The target is the endoribonuclease L-PSP/chorismate mutase-like protein from Hypocreales; the sequence shown may be one domain of it.

Target sequence: MSSKQPVNRANFSSPLFSEAIIHNGLVYCSGKIGKDPKTGKLVGDDVAEQTKAALNLLASVLQAAGSDLTKMLKCNIFLTNMSDFAAMNAAYTAIVPDPKPARICVSVSDLGLGAKIEIDCIAIVQDAGYD

Starting binder sequence: GEKVEITAEEAEKILNEVIKKAEKEGFKFLKKEQEKKPAFFLFRPKFKKDGEVYLAVGSVDKLNPDEFNLYLRNRKGEVKAIEYKR

The predicted pose of the binder on its target:
């Protein structure tokens, strides 16, 4: 039985969670909101910009885990307002490669920092080629 | 809208620059694979350091190519990030 493996990018530290966990060839990512990694604040109040920022943060975590956006299996999307659905989808489809992962999108009453969107995912970890 | 997407040729130059940066940190470049996606170029170079093979993954945003990380990972799950900034 393999143990689960934490993945945390350089300069990430939290007593509450890892950025991702690898187990049995799958990586399970913590949710990301549209933060600018340099300022720690939301990139702006536009849901399309926040979607792009959140996906870029997920992409970075996935790459640290030996994965990438092309290997997502499941994507969970949380909006604070479903009126943002179309604008979020436009940004999402421009960034996430085909074939698209399985997906749910629901509304929630609140997100951290007053974000309009939070995204998490599960993806395949590539482990071939270490020969 | 005012930004222009980088070309595949520009992406190749960026990849070569980040490979050279990894080589300065002692990683021997072996080979690369790359894919073109609508919003980004995906890079999967392979390296060796101290007898260990490292598989790397990085991506370059076509509209915001000025910085990204290349993440190198060995079989044991040890990870090194090589920062690229132009």

Every structure and every binding outcome below is computed; none has been measured in a laboratory.

## Step 1: K37->Y and E67->G

Binder residue 37 is on strand 1 and residue 67 on strand 4. What happens when the first goes from lysine to tyrosine and the second from glutamate to glycine?

Result: Predicted affinity is higher, and both mutations join the reference. K37 already lies against the target's T70 and P97, and Y37 keeps both contacts. E67 forms a salt bridge with the target's K38, which G67 cannot make. A likely reason for the gain is that an aromatic ring suits T70 and P97 better than a charged chain, though the pair was tested together.

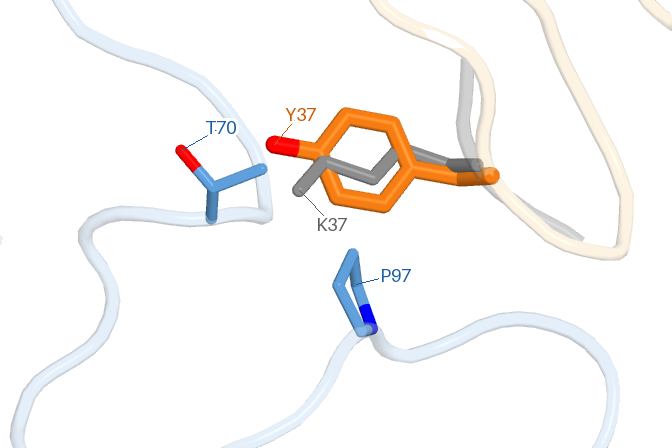
K37->Y beside target residues T70 and P97, with the old side chain in gray, the new one in orange and the target in blue. Each close-up shows one of several predicted models, with close polar atoms joined by dashes; only those that persist from model to model count as bonds in the text.

## Step 2: V4->E, Y37->K and N69->D

Position 37 returns to lysine, while a loop residue (4) and a strand 4 residue (69) become acidic. How does this compare with the reference?

Result: Predicted binding is far weaker, and the reference stands. K37 now touches only P97 of the target, without T70. Position 4 has no steady contact before or after, and N69 gives up a marginal touch on Q63. Elsewhere, binder Y71 loses its hydrogen bond to S60, while V57 gains packing on D68. Losing the aromatic ring probably contributes, but three mutations share the result.

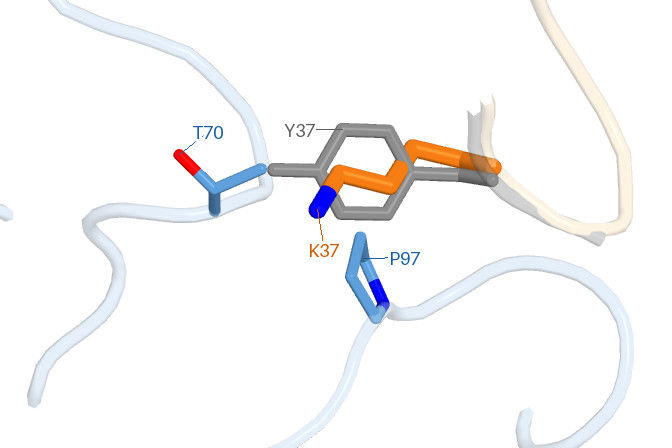
Y37->K beside target residues T70 and P97.

## Step 3: F40->Y, L42->Y and S59->T

Two neighbors on strand 2 become tyrosines, and a strand 3 serine becomes threonine. What does the added bulk and polarity do?

Result: The combination is predicted to be very harmful, so none of it is kept. F40 packs on the target's L69 and P97; Y40 instead hydrogen-bonds to N56 and packs on I95. At 42, packing moves from D68 to T70. S59's hydrogen bond to Q63 fades to a slight touch in T59. Binder A39 also loses I95, and G77 its backbone hydrogen bond to Q5. The new contacts apparently do not repay the old ones.

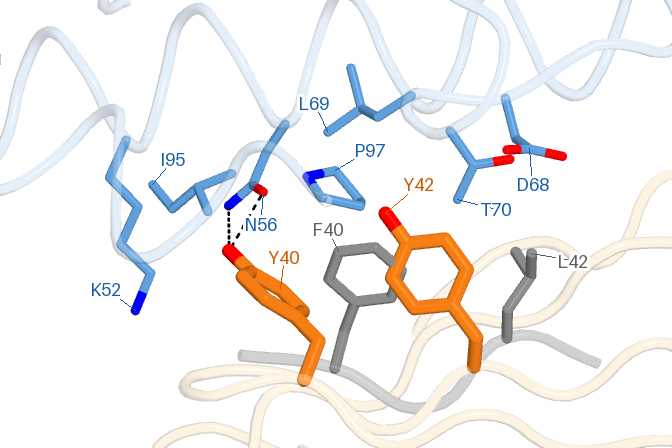
F40->Y and L42->Y with target residues K52, N56, D68, L69, T70, I95 and P97.

## Step 4: L42->I, R73->Y and R75->A

Leucine 42 becomes its isomer, and two arginines near the end of the chain, at 73 (strand 4) and 75 (the loop after it), lose their charge. What follows?

Result: Predicted affinity falls sharply, and the mutations are dropped. In the reference, L42 packs on the target's D68; R73 hydrogen-bonds to Q5, packs on A65 and makes a backbone hydrogen bond to Y130; R75 packs on Y130 and pairs with D131. The variant's modelled pose is too uncertain to read new contacts. Neither Y73 nor A75 carries a positive charge, so the D131 salt bridge, at least, cannot form.

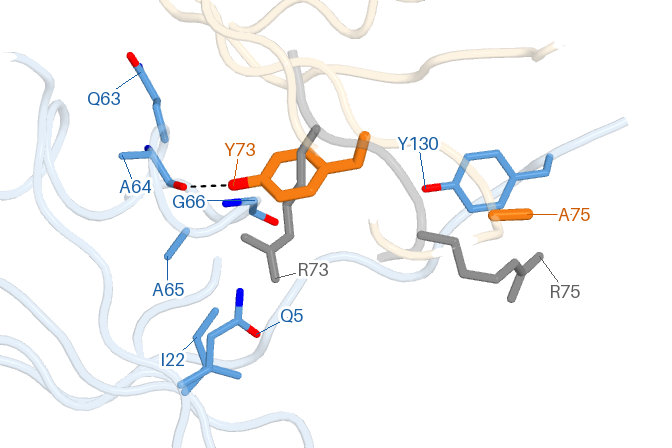
R73->Y and R75->A with target residues Q5, I22, Q63, A64, A65, G66 and Y130.

## Step 5: N16->D and G67->E

Helix 1 gains an acidic residue at 16, and position 67 regains its glutamate. Does either charge matter?

Result: Predicted affinity is essentially unchanged, so the reference stays as it is. Position 16 has no steady target contact in either form. E67 rebuilds the salt bridge with the target's K38, yet no benefit appears. That bridge may simply be worth little overall.

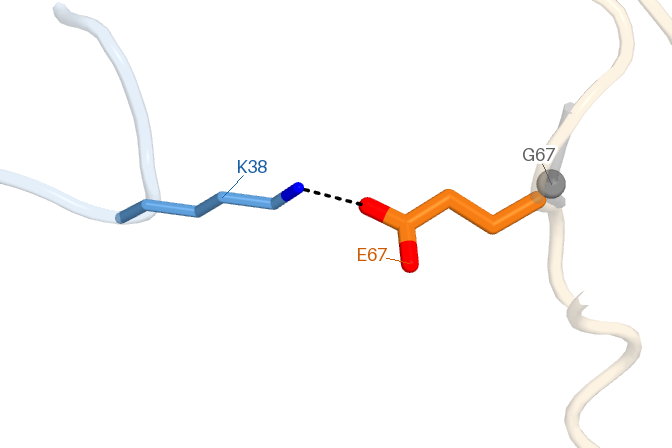
G67->E beside target residue K38.

## Step 6: A56->G and N64->E

Alanine 56, on strand 3, becomes glycine, and asparagine 64, in a loop, becomes glutamate. What is the effect?

Result: Predicted binding is far weaker, and neither mutation is carried forward. A56 has no steady contact with the target, and N64 only grazes K52. Opposite charges might have been expected to help E64 near that lysine, but the variant has no reliable pose. The contacts do not explain the drop.

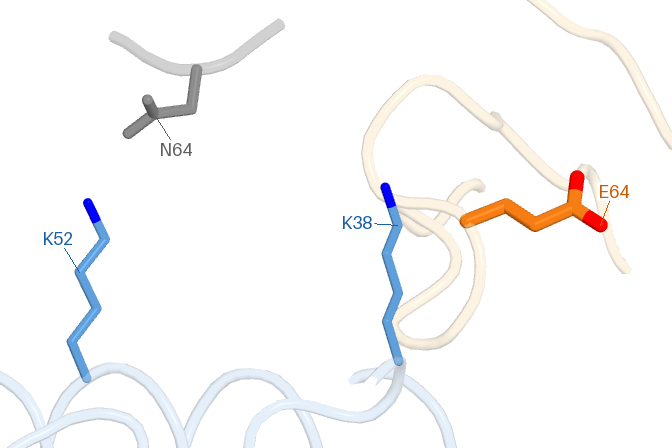
N64->E near target residues K38 and K52, with the variant laid onto the earlier design's pose.

## Step 7: N69->I, R73->E and N74->L

All three positions are on strand 4. Two asparagines become greasy, and an arginine becomes a glutamate. How does the design fare?

Result: These mutations together are predicted to be very harmful, and the reference is unchanged. R73 holds Q5, A65 and Y130 of the target, whereas N69 and N74 make only marginal touches, on Q63 and Y130. No new contacts can be trusted. Reversing the charge at 73 is the most disruptive change on paper, but its share is not isolated.

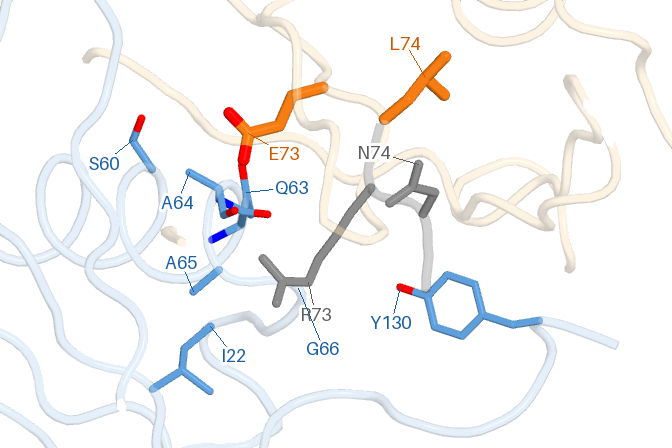
R73->E and N74->L with target residues I22, S60, Q63, A64, A65, G66 and Y130, with the variant laid onto the earlier design's pose.

## Step 8: F29->L, A39->V and R75->K

Here a strand 1 phenylalanine shrinks, a loop alanine grows, and an arginine becomes lysine, keeping its charge. What is the net effect?

Result: Predicted affinity is lower, and the reference holds. Position 29 has no steady target contact either way. V39 gains A94 while keeping I95. K75 still packs on Y130 but loses the salt bridge with D131, and binder R73 no longer packs on A65. The extra contact at 39 seemingly fails to offset these losses.

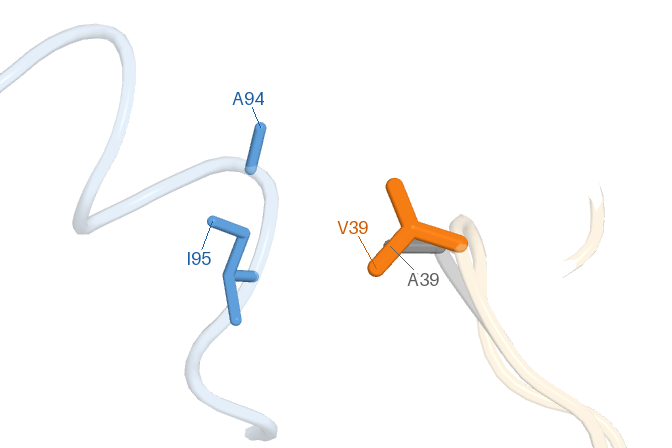
A39->V beside target residues A94 and I95.

## Step 9: K46->E, D61->Q and V79->Y

On strands 2, 3 and 5, one charge flips, another disappears, and a valine becomes a tyrosine. What is the outcome?

Result: Predicted binding is much weaker, and all three are discarded. K46's side chain hydrogen-bonds to the backbone of the target's G129, D61 forms a salt bridge with K52, and V79 lightly touches A64. The new pose is unreliable, but neutral Q61 cannot keep a salt bridge with K52. That loss probably matters, alongside unseparated effects at 46 and 79.

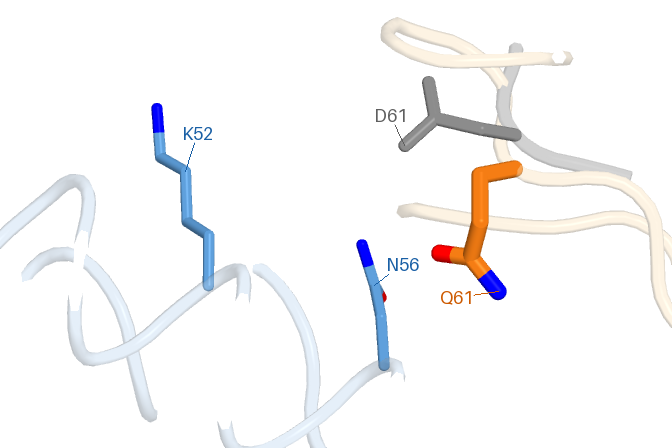
D61->Q with target residues K52 and N56.

## Step 10: F40->Q and K76->R

Phenylalanine 40 becomes a polar glutamine, and lysine 76, in a loop, becomes arginine. Which way does this go?

Result: Predicted affinity falls, and the reference remains. Q40 gives up packing on the target's L69 and P97 for a side-chain hydrogen bond to the backbone of I95. R76 adds only a glancing touch on Q5. Losing the hydrophobic ring is the likelier cause.

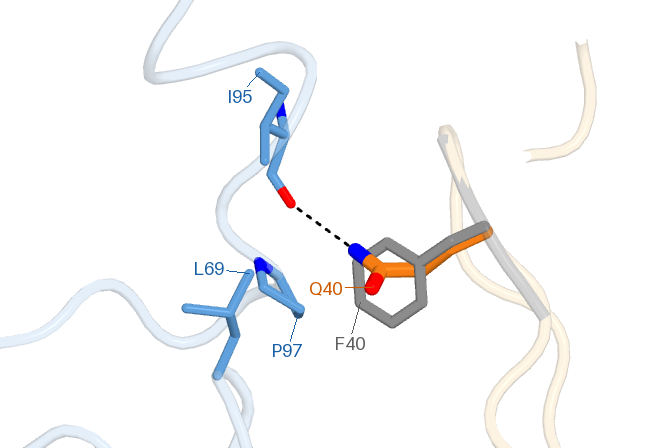
F40->Q with target residues L69, I95 and P97.

## Step 11: Y37->L and P38->Q

Tyrosine 37 becomes leucine, which is greasy but not aromatic, and its loop neighbor proline becomes glutamine. Is hydrophobic character enough at 37?

Result: The pair is predicted to be very harmful, and the reference is kept. Y37 packs on T70 and P97 of the target, while P38 just brushes A94. The variant gives no dependable pose. Leucine lacks the aromatic ring, which may matter, but the proline changed too.

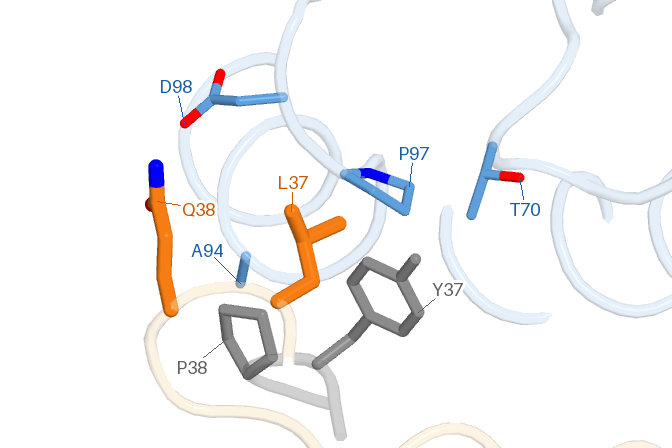
Y37->L and P38->Q with target residues T70, A94, P97 and D98, with the variant laid onto the earlier design's pose.

## Step 12: L55->Y, N74->F and R75->F

Three aromatic residues enter at once, on strand 3, on strand 4 and in the loop after it. Does more aromatic surface help here?

Result: Predicted affinity is far lower, and none of the rings is retained. L55 packs on the target's G129 and Y130, but Y55 has no steady contact. F74 loses a faint touch on Y130. F75 trades Y130 and the D131 salt bridge for weak touches on V125 and A128. New packing by binder R44 on Q126 and A81 on A64 does not compensate, and G77 loses its backbone hydrogen bond to Q5. The larger rings probably fit poorly.

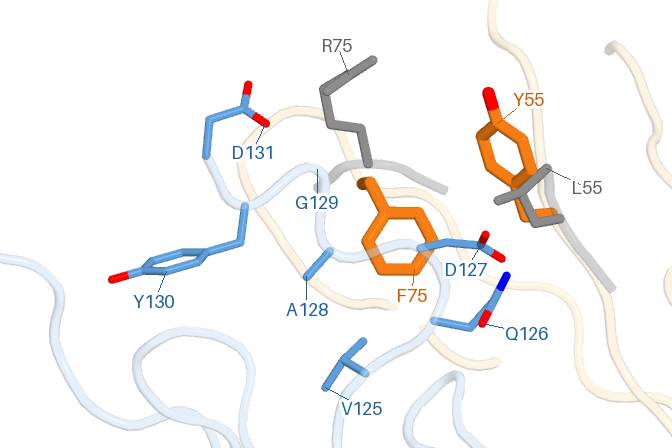
L55->Y and R75->F with target residues V125, Q126, D127, A128, G129, Y130 and D131.

## Step 13: Y37->R and L55->A

Tyrosine 37 becomes a long, charged arginine, and leucine 55 shrinks to alanine. What do these opposite changes in size do?

Result: Predicted binding is far weaker, and the reference stands. R37 keeps P97 of the target but loses T70; A55 keeps Y130 but loses G129. Binder D61 also loses K52, and Y71 loses S60 and Q63. K46 gains a hydrogen bond to the backbone of A128, and V57 packs on G66 and D68. The smaller side chain at 55 likely leaves less packing, though 37 changed as well.

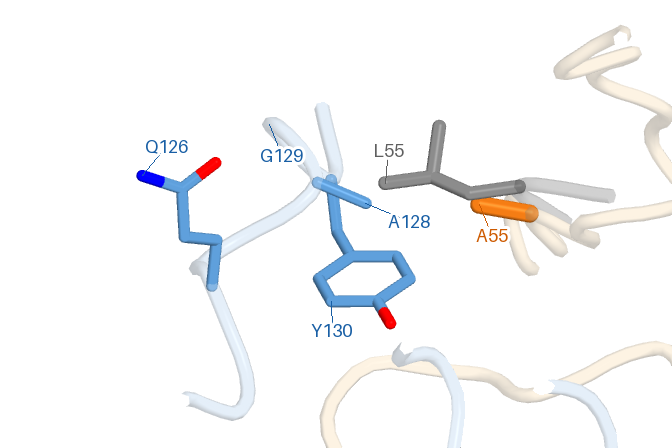
L55->A with target residues Q126, A128, G129 and Y130.

## Step 14: L55->I, D61->P and K76->W

Leucine 55 becomes its isomer, aspartate 61 becomes proline, and loop lysine 76 becomes tryptophan. What changes?

Result: Predicted affinity is lower, and the mutations are not kept. I55 retains both G129 and Y130 of the target, and position 76 has no steady contact before or after. P61, being uncharged, loses the salt bridge with K52, a plausible cause. Binder Y71 also swaps its S60 and Q63 contacts for a hydrogen bond to the backbone of A10. V57 gains G66, and E83 gains A10.

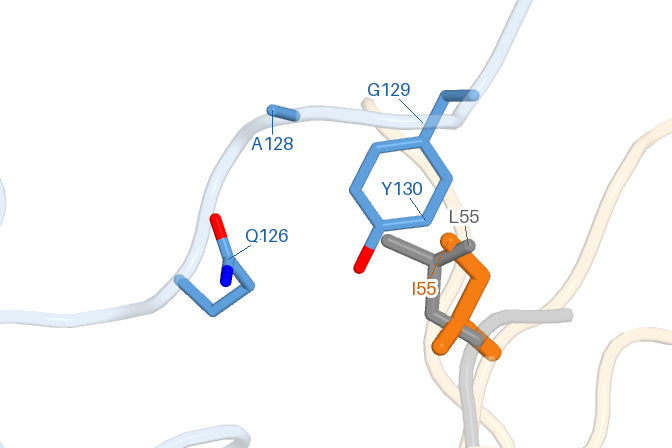
L55->I with target residues Q126, A128, G129 and Y130.

## Step 15: E2->I, A56->G and G67->E

A loop glutamate near the start of the chain becomes isoleucine, while G56 and E67, each seen earlier with a different partner, appear together. What is the result?

Result: Predicted affinity rises, and all three mutations enter the reference. Positions 2 and 56 have no steady target contact before or after. E67 restores the salt bridge with the target's K38, but step 5 gained nothing from that same bridge. The contacts therefore do not explain the improvement.

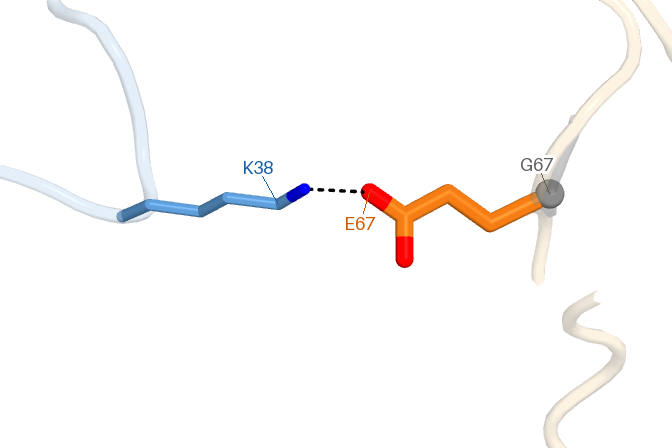
G67->E beside target residue K38.

## Step 16: A39->P and L42->Q

Loop alanine 39 becomes proline, and leucine 42, on strand 2, becomes a polar glutamine. What does the new reference make of them?

Result: The pair is predicted to be very harmful, and neither stays. Q42 still packs on the target's D68 and even adds a hydrogen bond to it. P39, however, trades I95 for a faint touch on A94. Binder F40 loses L69 and P97, and D61 loses K52. E35 now sits near D68, with like charges facing each other, while V57 gains G66 and Y71 packs on S60. One new hydrogen bond evidently cannot cover such wide losses.

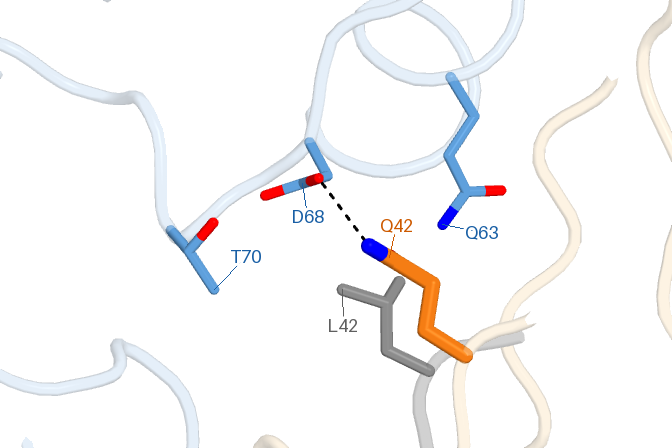
L42->Q with target residues Q63, D68 and T70.

## Step 17: R44->Q and V57->N

Arginine 44, on strand 2, loses its charge, and valine 57, on strand 3, becomes polar. How does the interface respond?

Result: Predicted affinity is far lower, and the reference is unchanged. R44 has a salt bridge with the target's D68 despite the like charge of nearby K71; Q44 has no steady contact. N57 keeps Q63 and adds G66. Binder R73 gains a hydrogen bond to Q5 but loses its backbone one to Y130. Losing the charge pair with D68 is a reasonable explanation, though not an isolated one.

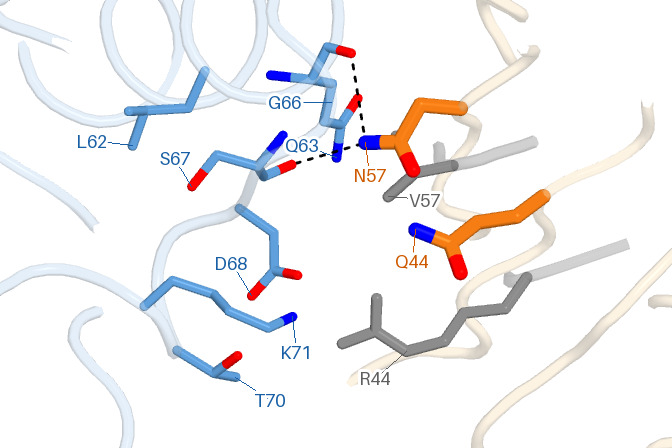
V57->N and R44->Q with target residues L62, Q63, G66, S67, D68, T70 and K71.

## The best design

The best design is the reference set at step 15. It differs from the start by E2->I, K37->Y and A56->G, with E67 back to its original glutamate. Its predicted affinity is far higher than the start's, and its modelled interface is confident.

Final binder sequence: GIKVEITAEEAEKILNEVIKKAEKEGFKFLKKEQEKYPAFFLFRPKFKKDGEVYLGVGSVDKLNPDEFNLYLRNRKGEVKAIEYKR

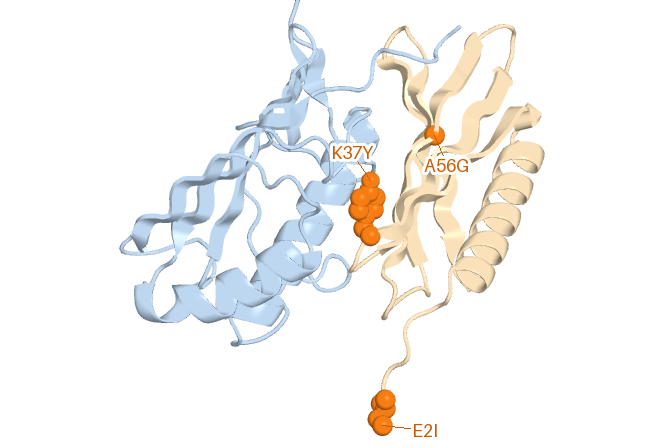
The whole final complex, with the target in pale blue, the binder in pale orange and the side chains that differ from the start as orange spheres.

## What this target wants from a binder

The predictions favor an aromatic residue at 37, against the target's T70 and P97: lysine, leucine and arginine all appear in weaker designs, always alongside other mutations. They favor phenylalanine at 40, on L69 and P97, over tyrosine or glutamine. Leucine looks best at 42, by D68, and at 55, by G129 and Y130, where tyrosine and alanine accompany large losses and isoleucine a smaller one.

Charge matters around this hydrophobic core. The predictions favor positive residues at 44 (facing D68), 46 (G129), 73 and 75 (both near Y130), and a negative one at 61, facing K52. At 75, even lysine comes with a loss. E67 pairs with K38 but seems optional.

What to avoid, then, is removing or reversing those charges, placing polar residues at 40 or 42, or adding bulk at 55. A39 is also best left alone, since valine and proline both accompany losses. Because mutations were tested in groups, each of these is a lean, not a proof, and the gain at step 15 remains unexplained.